# Changing a nanobody against a YHS domain-containing protein

The target is a YHS domain-containing protein from a Leptospiraceae bacterium.

Target sequence: MRTILFTILLLSLSSAIGAREIYVKDGLGNSGYDVVSYFTDGKAIRGNPFYESKYLGVTWRFSSEANKKLFDANPEKYMPQYGGYCAWAVAEKDELYPTDPKAFAIKNGKLYLNYDEDVQSDWLEDAERFIQKADKNWKHHQ

Starting nanobody, numbered sequentially along the chain: QVQLQESGGGLVQAGGSLRLSCAASGSDSTLKIMGWYRQAPGKQREFVAISFDGGPRYAGSVKGRFTISRDNAKNTVYLQMNSLEPEDTAVYYCNVFWKTRDYWGQGTQVTVSA

This is the structural model for those sequences.
């Protein structure tokens, strides 16, 4: 009753607005880390101010020109799920928590980020169930 | 381990202001996520505001009227509440997320009279 009633109201507002919640730190998506490098190199790499793109009103940095070009050609492929907010917190708390760019996983071609490595470890033990819960809950934040 | 002490609640007329404080102790490191929730009589506890690196965030009902801030040296979070309305009447709880657990204060009563 409690969360469901509040959740239903937020879903209605999110649908009417159409804007996406994106985690931004210091004006940068993903704390300035390269979202492409998770897919190409399997690790978190800091972006360079020389290689930037604007997407959905947010500045994204890349570690190379090649990665910037990959992002620009298909930004939705590299965008983190849940706007780059904590996948565990969306699933378990229905809340938008910050993320650590080093606490990541790629599942079924999608990038998931978590608050820290301890939360990431808990998330990985049941990732498919957390993803299903978070996908449902994420509608409340749009 | 983390202990939270709220203060600053009270009775205020509509249109008035209050400033809540929450001091955290018992942590061996800087707290990164601190926030405020509230619970009105007969209702469920609801989110008000949260402070984290890359924040803050606010509930839609308080955005533009409430401001969260923090003093990291004192592990203290504040809630400046302006343009208070009778609907803001509730017990306000401080919250900290630390080492995968939520910690809660005892709450402080805010009452806004018409």
């Amino acid at each position: 009753m409690r969360t469901i009633l509040f959740t239903i109201l937020l879903l209605s507002l999110s649908s009417a607005i159409g804007a996406r919640e994106i985690y931004v730190k210091d004006g940068l998506g993903n704390s300035g880390y390269d979202v492409v490098s998770y897919f190409t190199d399997g690790k978190a790499i800091r972006g360079n101010p020389f290689y930037e793109s604007k997407y959905l009103g947010v500045t994204w940095r890349f570690s190379s020109e090649a990665n910037k070009k990959l992002f620009d050609a298909n930004p939705e492929k590299y965008m983190p799920q849940y706007g780059g907010y904590c996948a565990w917190a969306v699933a378990e708390k229905d809340e938008l928590y910050p993320t650590d760019p080093k606490a990541f996983a790629i599942k079924n071609g999608k990038l998931y980020l978590n608050y820290d490595e301890d939360v990431q470890s808990d998330w990985l033990e049941d990732a498919e169930r957390f993803i299903q819960k978070a996908d449902k809950n994420w509608k409340h934040h749009q | 381990q983390v202990q939270l002490q709220e203060s600053g609640g009270g009775l205020v007329q509509a249109g008035g202001s209050l400033r809540l404080s929450c001091a955290a102790s018992g942590s061996d490191s800087t707290l990164k996520i601190m926030g405020w929730y509230r619970q009105a009589p007969g209702k469920q506890r609801e989110f008000v505001a949260i402070s984290f690196d890359g924040g803050p965030r606010y509930a839609g009902s308080v955005k533009g009227r409430f401001t969260i801030s923090r003093d990291n040296a004192k592990n203290t979070v504040y809630l400046q509440m302006n343009s208070l309305e009778p609907e803001d009447t509730a017990v306000y709880y401080c919250n900290v997320f630390w080492k995968t657990r939520d910690y809660w204060g005892q709450g402080t009563q805010v009452t806004v009279s018409a």

All structures and effects described here come from computation, not from experiment.

Step 1. All told, the Ile50→Trp, Phe97→Trp, Thr100→Asn variant is predicted to bind much more weakly than its parent, the starting nanobody. In the parent, Ile50 and Phe97 both rest on target Tyr97, and Phe97 also meets target Trp88 and Tyr115. Two bulky tryptophans may crowd this aromatic patch, but the variant has no reliable pose to confirm it. The parent stays.

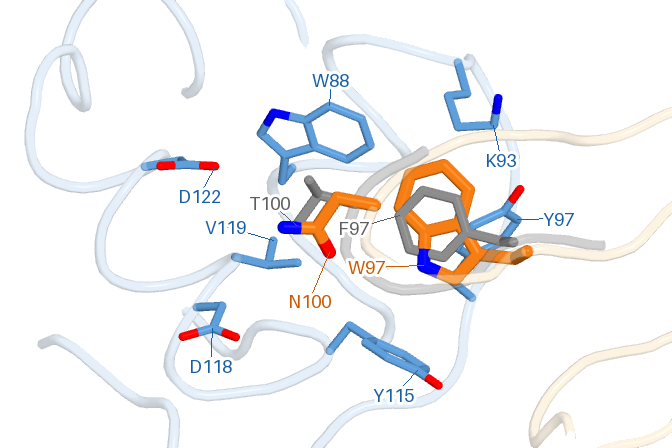
Phe97→Trp and Thr100→Asn, with old side chains in gray, new ones in orange, and target residues including Trp88, Tyr97 and Asp122 in blue. Only one of the repeated predictions is pictured each time, with dashes for its possible hydrogen bonds; the description keeps to bonds found in a majority of the models.

Step 2. With Thr100→Val and Asp102→Glu on the binder, predicted affinity falls far below the parent's. The parent's Thr100 grazes target Asp118, Val119 and Asp122, while its Asp102 forms a salt bridge with target Lys93. Valine removes a hydroxyl that may suit those acidic neighbours, though the new contacts are uncertain and either change could be responsible.

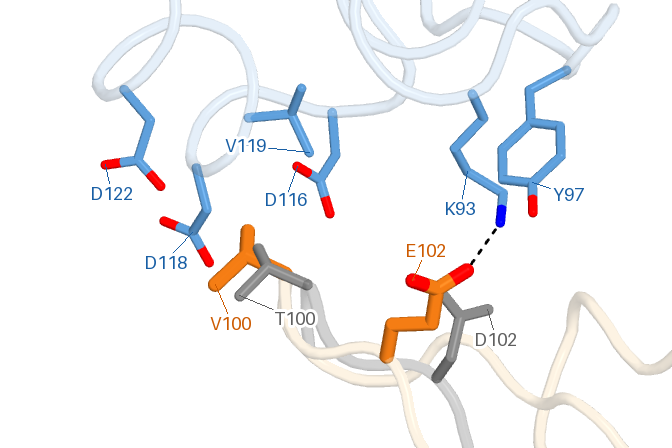
Thr100→Val and Asp102→Glu with target Lys93, Asp118, Val119 and Asp122.

Step 3. When Ile50→Val and Thr100→Leu are introduced into the parent, modelled binding is weakened. The variant cannot be placed with confidence. Plausibly, valine offers target Tyr97 less surface to pack against, while leucine brings a greasy side chain to an acidic helix of the target.

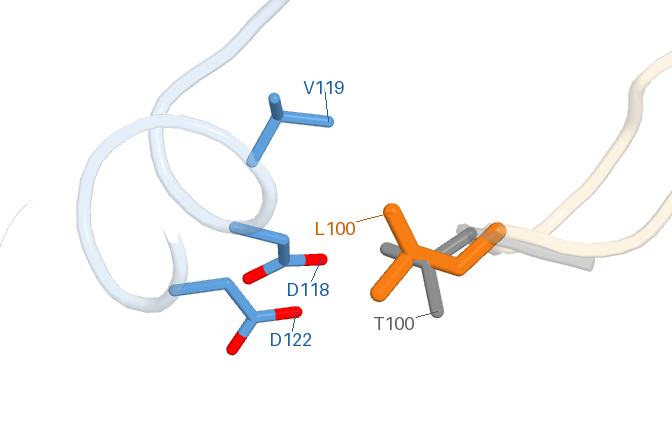
Thr100→Leu with target Asp118, Val119 and Asp122.

Step 4. Overall, the Asp53→Ser, Gly54→Pro variant is expected to bind far more weakly. The parent's Asp53, in CDR2, makes a salt bridge with target Lys25 and a backbone hydrogen bond to target Tyr23, and its Gly54 skims the same loop. Serine gives up the charge and proline restricts a flexible backbone, either of which might explain why no dependable pose emerges.

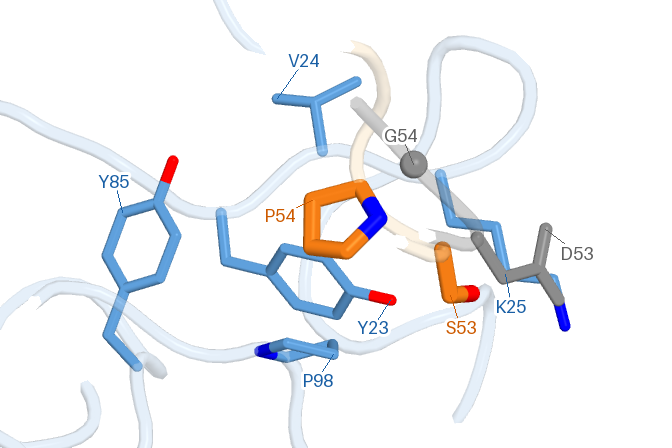
Asp53→Ser and Gly54→Pro laid onto the parent's pose, with target Tyr23, Val24 and Lys25.

Step 5. The binder takes Ile33→Leu, Asp53→Leu and Gly54→Tyr; computed affinity drops sharply. The parent's Ile33 fits against target Tyr97, Pro98 and Tyr115. The variant reshapes that side chain, removes the charge facing target Lys25 and adds bulk to CDR2. Its placement is uncertain, and these effects cannot be separated.

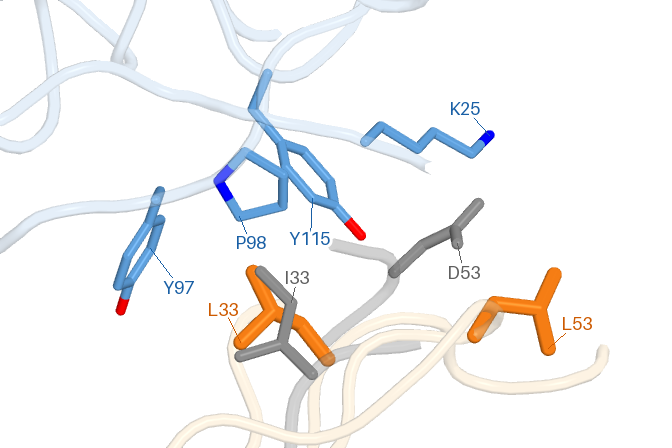
Ile33→Leu and Asp53→Leu with target Lys25, Tyr97, Pro98 and Tyr115.

Step 6. When Ser29→Glu and Gly54→Asp enter the parent, predicted binding is improved. Binder position 29 makes no lasting contact before or after. Where glycine only skimmed the surface, Asp54 hydrogen-bonds to target Tyr23 and lies against the positively charged Lys25, making it the likelier contributor. Elsewhere, binder Thr100 gains packing on target Trp88 and a hydrogen bond to Asp122, and binder Phe52 trades target Tyr23 for Tyr97. Binder Ile33 loses target Pro98, and binder Asp53 loses its bond to Tyr23. This variant becomes the parent.

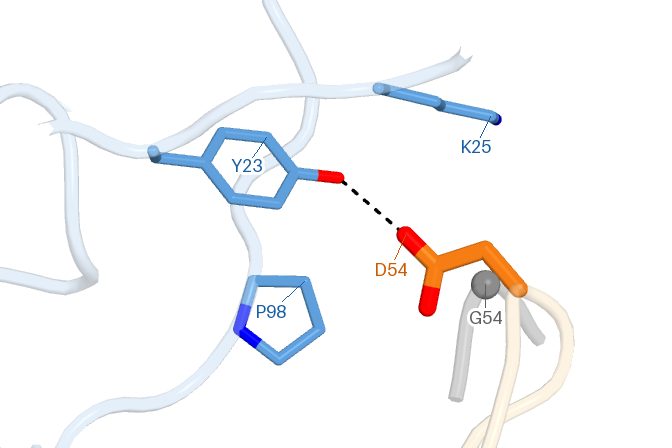
Gly54→Asp with target Tyr23, Lys25 and Pro98, the earlier binder laid onto the variant's pose.

Step 7. All told, the Ile33→Met, Phe52→Ile variant is modelled as binding much more weakly. Between them, the parent's Ile33 and Phe52 cover target Tyr97, Pro98 and Tyr115. A flexible methionine and the loss of a flat ring may fit these ring-shaped side chains poorly, although no trustworthy pose shows how.

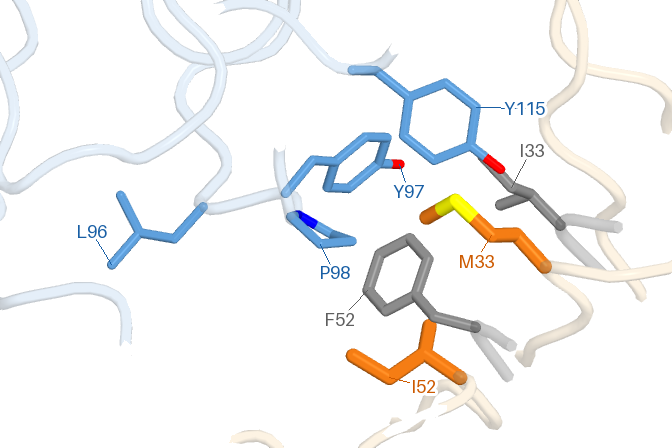
Ile33→Met and Phe52→Ile with target Tyr97, Pro98 and Tyr115.

Step 8. With Leu31→Ile, Phe97→Leu and Lys99→Arg on the binder, predicted affinity rises above the parent's. Lys99 only brushed target Asp118, whereas Arg99 packs against and forms salt bridges with both Asp118 and Asp122, and hydrogen-bonds to the Asp118 backbone. Arginine's broad guanidinium group can span acids a helical turn apart, which probably helps, though the change is not tested alone. Binder Leu97 keeps target Trp88 but gives up Tyr97 and Val119, and binder position 31 still has no stable contact. Meanwhile, binder Lys32 pairs with target Asp116, binder Phe52 and Asp53 reach target Tyr115, and binder Asp54 loses its hold on Tyr23 and Lys25. All three changes are carried forward.

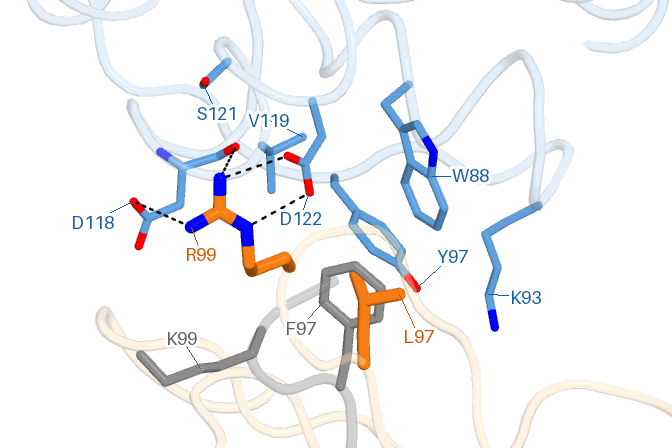
Phe97→Leu and Lys99→Arg with target Trp88, Tyr97, Asp118 and Asp122.

Step 9. When Asp53→Glu and Arg99→Lys are introduced, computed binding is greatly weakened. Glu53 keeps the backbone hydrogen bond to target Tyr115 and adds another, but Lys99 merely grazes target Asp122. The lost salt bridges are the likely cost, suggesting that positive charge alone is not enough here.

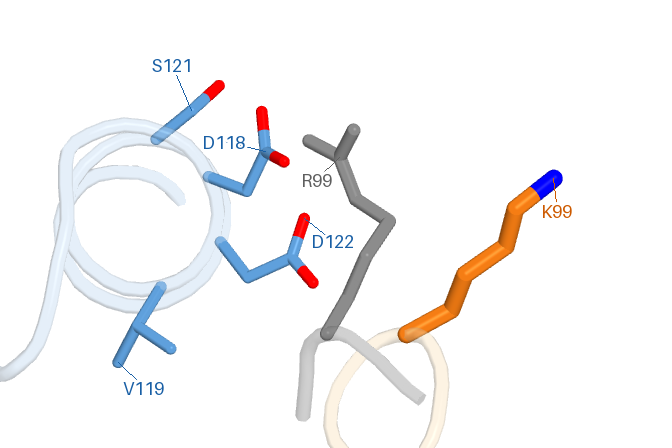
Arg99→Lys with target Asp118, Val119, Ser121 and Asp122.

Step 10. On balance, the Asp53→Glu, Asp102→Glu variant is predicted to bind more strongly. Each acid grows by one methylene. Glu53 adds a hydrogen bond to target Tyr115, despite approaching the like charge of target Asp116, and Glu102 keeps the salt bridge with target Lys93 while now packing against it too. Binder Tyr37 also gains a hydrogen bond to Lys93, and binder Leu97 reaches target Tyr97. Both changes appeared in losing variants, in steps 2 and 9, so their companions or the surrounding sequence probably mattered there. This is the new parent.

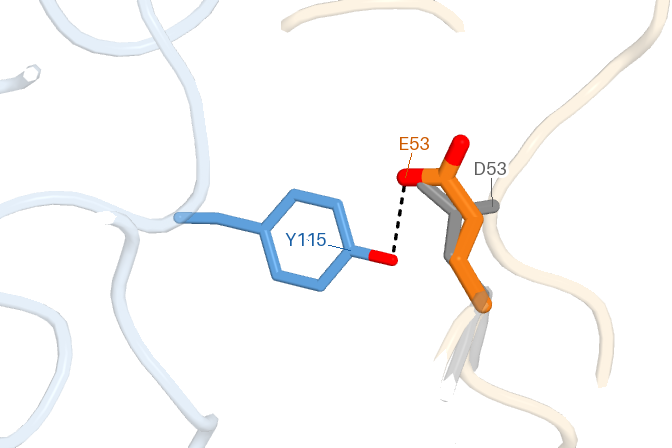
Asp53→Glu with target Tyr115.

Step 11. The binder takes Glu53→Met, Arg57→Lys and Thr100→Ser; expected affinity decreases steeply. Met53 loses the hydrogen bonds to target Tyr115. Ser100 still touches target Asp122 but no longer hydrogen-bonds to it or packs against Trp88 and Val119, perhaps for want of threonine's methyl group. Binder Arg99 also loosens on target Asp118. A new bond from Lys57 to the backbone of target Leu96 evidently does not compensate.

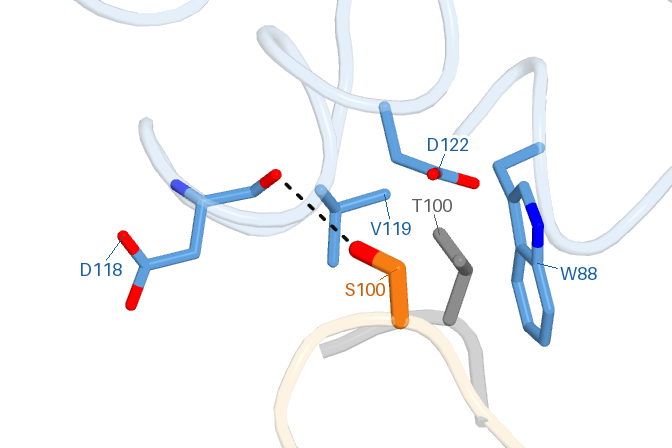
Thr100→Ser with target Trp88, Val119 and Asp122.

Step 12. When Ile33→Pro, Phe52→Tyr and Asp54→Lys are made in the parent, predicted binding is severely weakened. With no credible pose, the causes are guesses. Proline may distort the binder where it meets target Tyr97 and Tyr115, tyrosine adds a hydroxyl to a packed ring, and lysine puts positive charge near target Lys25.

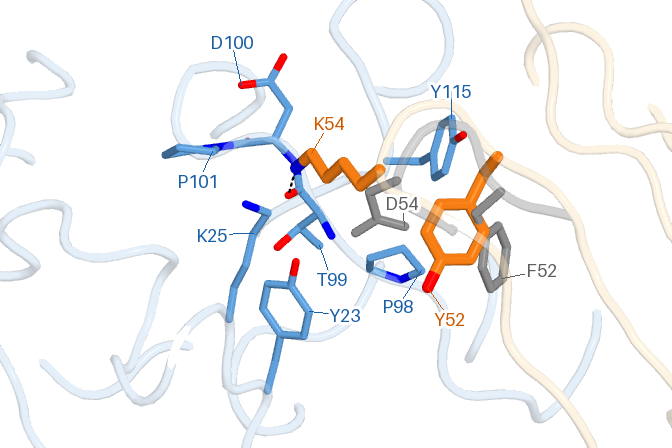
Phe52→Tyr and Asp54→Lys with target Tyr23, Lys25, Pro98 and Tyr115.

Step 13. Taken as a whole, the Leu97→Phe, Arg99→Lys variant is computed to bind far more weakly. Binder Phe97 keeps target Trp88 but exchanges Tyr97 for Lys93, and Lys99 again fails to bridge target Asp118 and Asp122. Binder Glu53 also loses a hydrogen bond to target Tyr115, and binder Glu102 its packing on Lys93, so the cost may be spread across the interface.

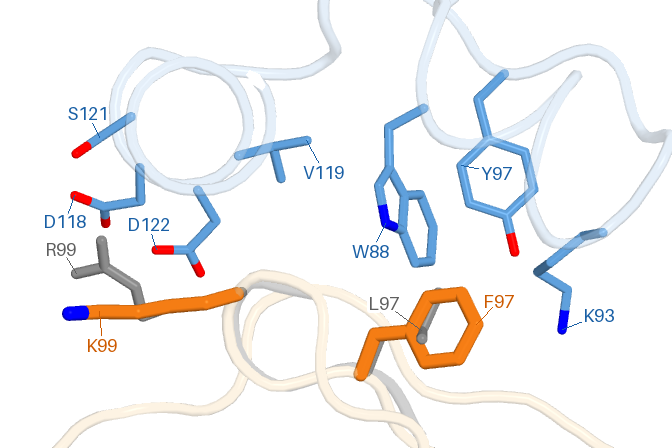
Leu97→Phe and Arg99→Lys with target Trp88, Lys93, Tyr97, Asp118 and Asp122.

Step 14. With Glu53→Asp and Arg99→Lys on the binder, modelled affinity is lower than the parent's. Asp53 retains only the backbone bond to target Tyr115, Lys99 just brushes target Val119 and Asp122, and binder Glu102 stops packing on target Lys93. The contacts do not clearly explain why this loss is milder than in step 13.

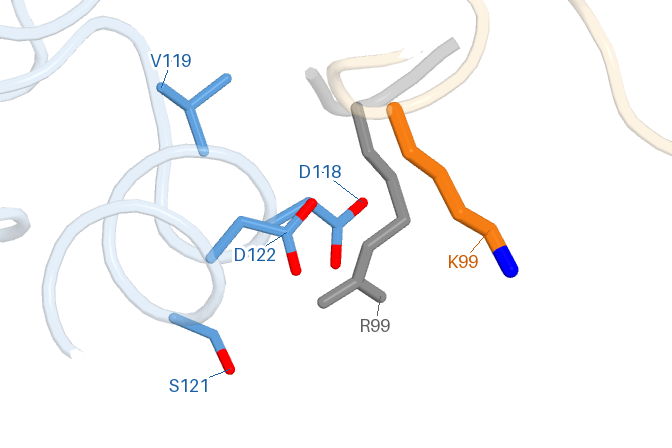
Arg99→Lys with target Asp118, Val119 and Asp122.

Step 15. When Ile50→Thr and Glu102→Asp are introduced, binding is predicted to be much weaker. The smaller, polar Thr50 loses touch with target Tyr97, and Asp102 keeps only the salt bridge with target Lys93. Binder Tyr37 and Glu53 each lose a hydrogen bond, to target Lys93 and Tyr115 respectively. These losses seem to outweigh new packing of binder Lys32 on Tyr115 and the separation of Glu53 from target Asp116.

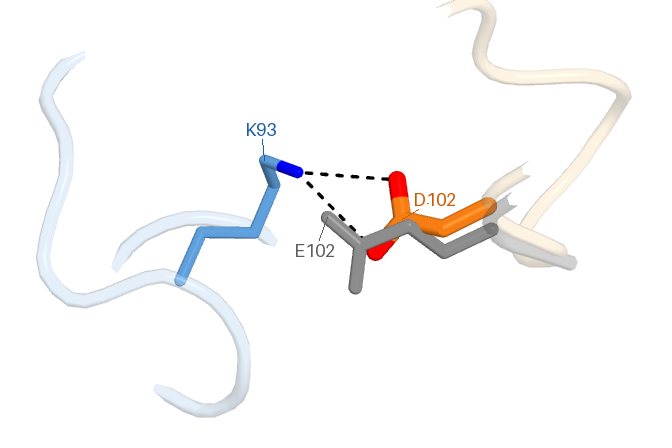
Glu102→Asp with target Lys93.

Step 16. All told, the Ile31→Leu, Arg99→Lys, Glu102→Asp variant is expected to bind much more weakly. Binder position 31 has no stable contact either way. Lys99 forfeits the salt bridges to target Asp118 and Asp122, and Asp102 pairs with target Lys93 without packing on it. Binder Tyr37 and Glu53 lose the same hydrogen bonds as in step 15. Every charge is preserved, which suggests that shape and reach make the difference.

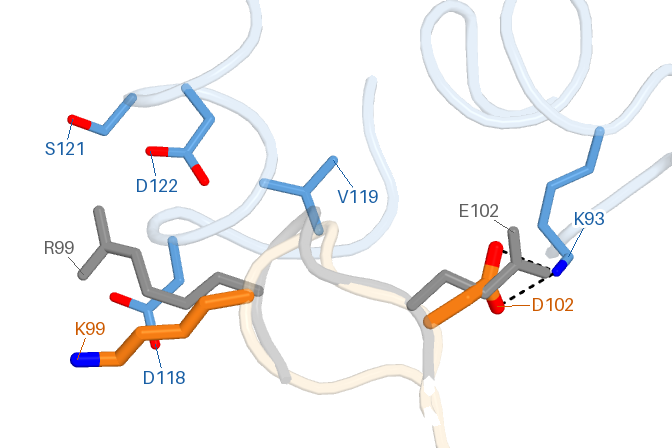
Arg99→Lys and Glu102→Asp with target Lys93, Asp118 and Asp122.

The best design is the one from step 10, which has a confidently modelled interface and is predicted to bind far better than the start. It carries Ser29→Glu, Leu31→Ile, Asp53→Glu, Gly54→Asp, Phe97→Leu, Lys99→Arg and Asp102→Glu.

Final sequence: QVQLQESGGGLVQAGGSLRLSCAASGSDETIKIMGWYRQAPGKQREFVAISFEDGPRYAGSVKGRFTISRDNAKNTVYLQMNSLEPEDTAVYYCNVLWRTREYWGQGTQVTVSA

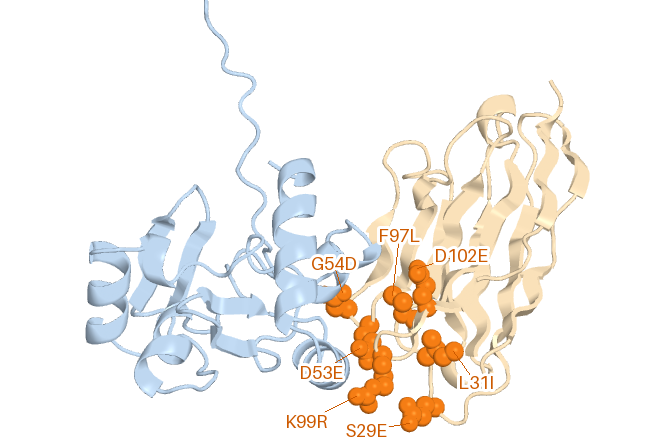
The whole final complex, with the target in pale blue, the binder in pale orange and side chains that differ from the start as orange spheres.

Against this target, the predictions favor hydrophobic packing flanked by charged side chains with enough reach. Binder Ile33, Ile50, Phe52 and Leu97 cover the target's Trp88, Tyr97, Pro98 and Tyr115. In CDR3, the preference is for arginine at 99 to span target Asp118 and Asp122, threonine at 100 to combine packing with a hydrogen bond to Asp122, and glutamate at 102 to lie against target Lys93. Binder Tyr37 and Asn95 also hydrogen-bond to that lysine, and Tyr37 holds target Glu95. Binder Glu53 bonds to target Tyr115, and binder Lys32 pairs with target Asp116.

The predictions most consistently disfavor returning binder position 99 to lysine. Variants also fare worse when they replace the binder's Ile33, Ile50, Phe52 or Thr100, remove the acid at 53, or shorten Glu102. Because every change was made alongside others, these preferences are inferences from combinations.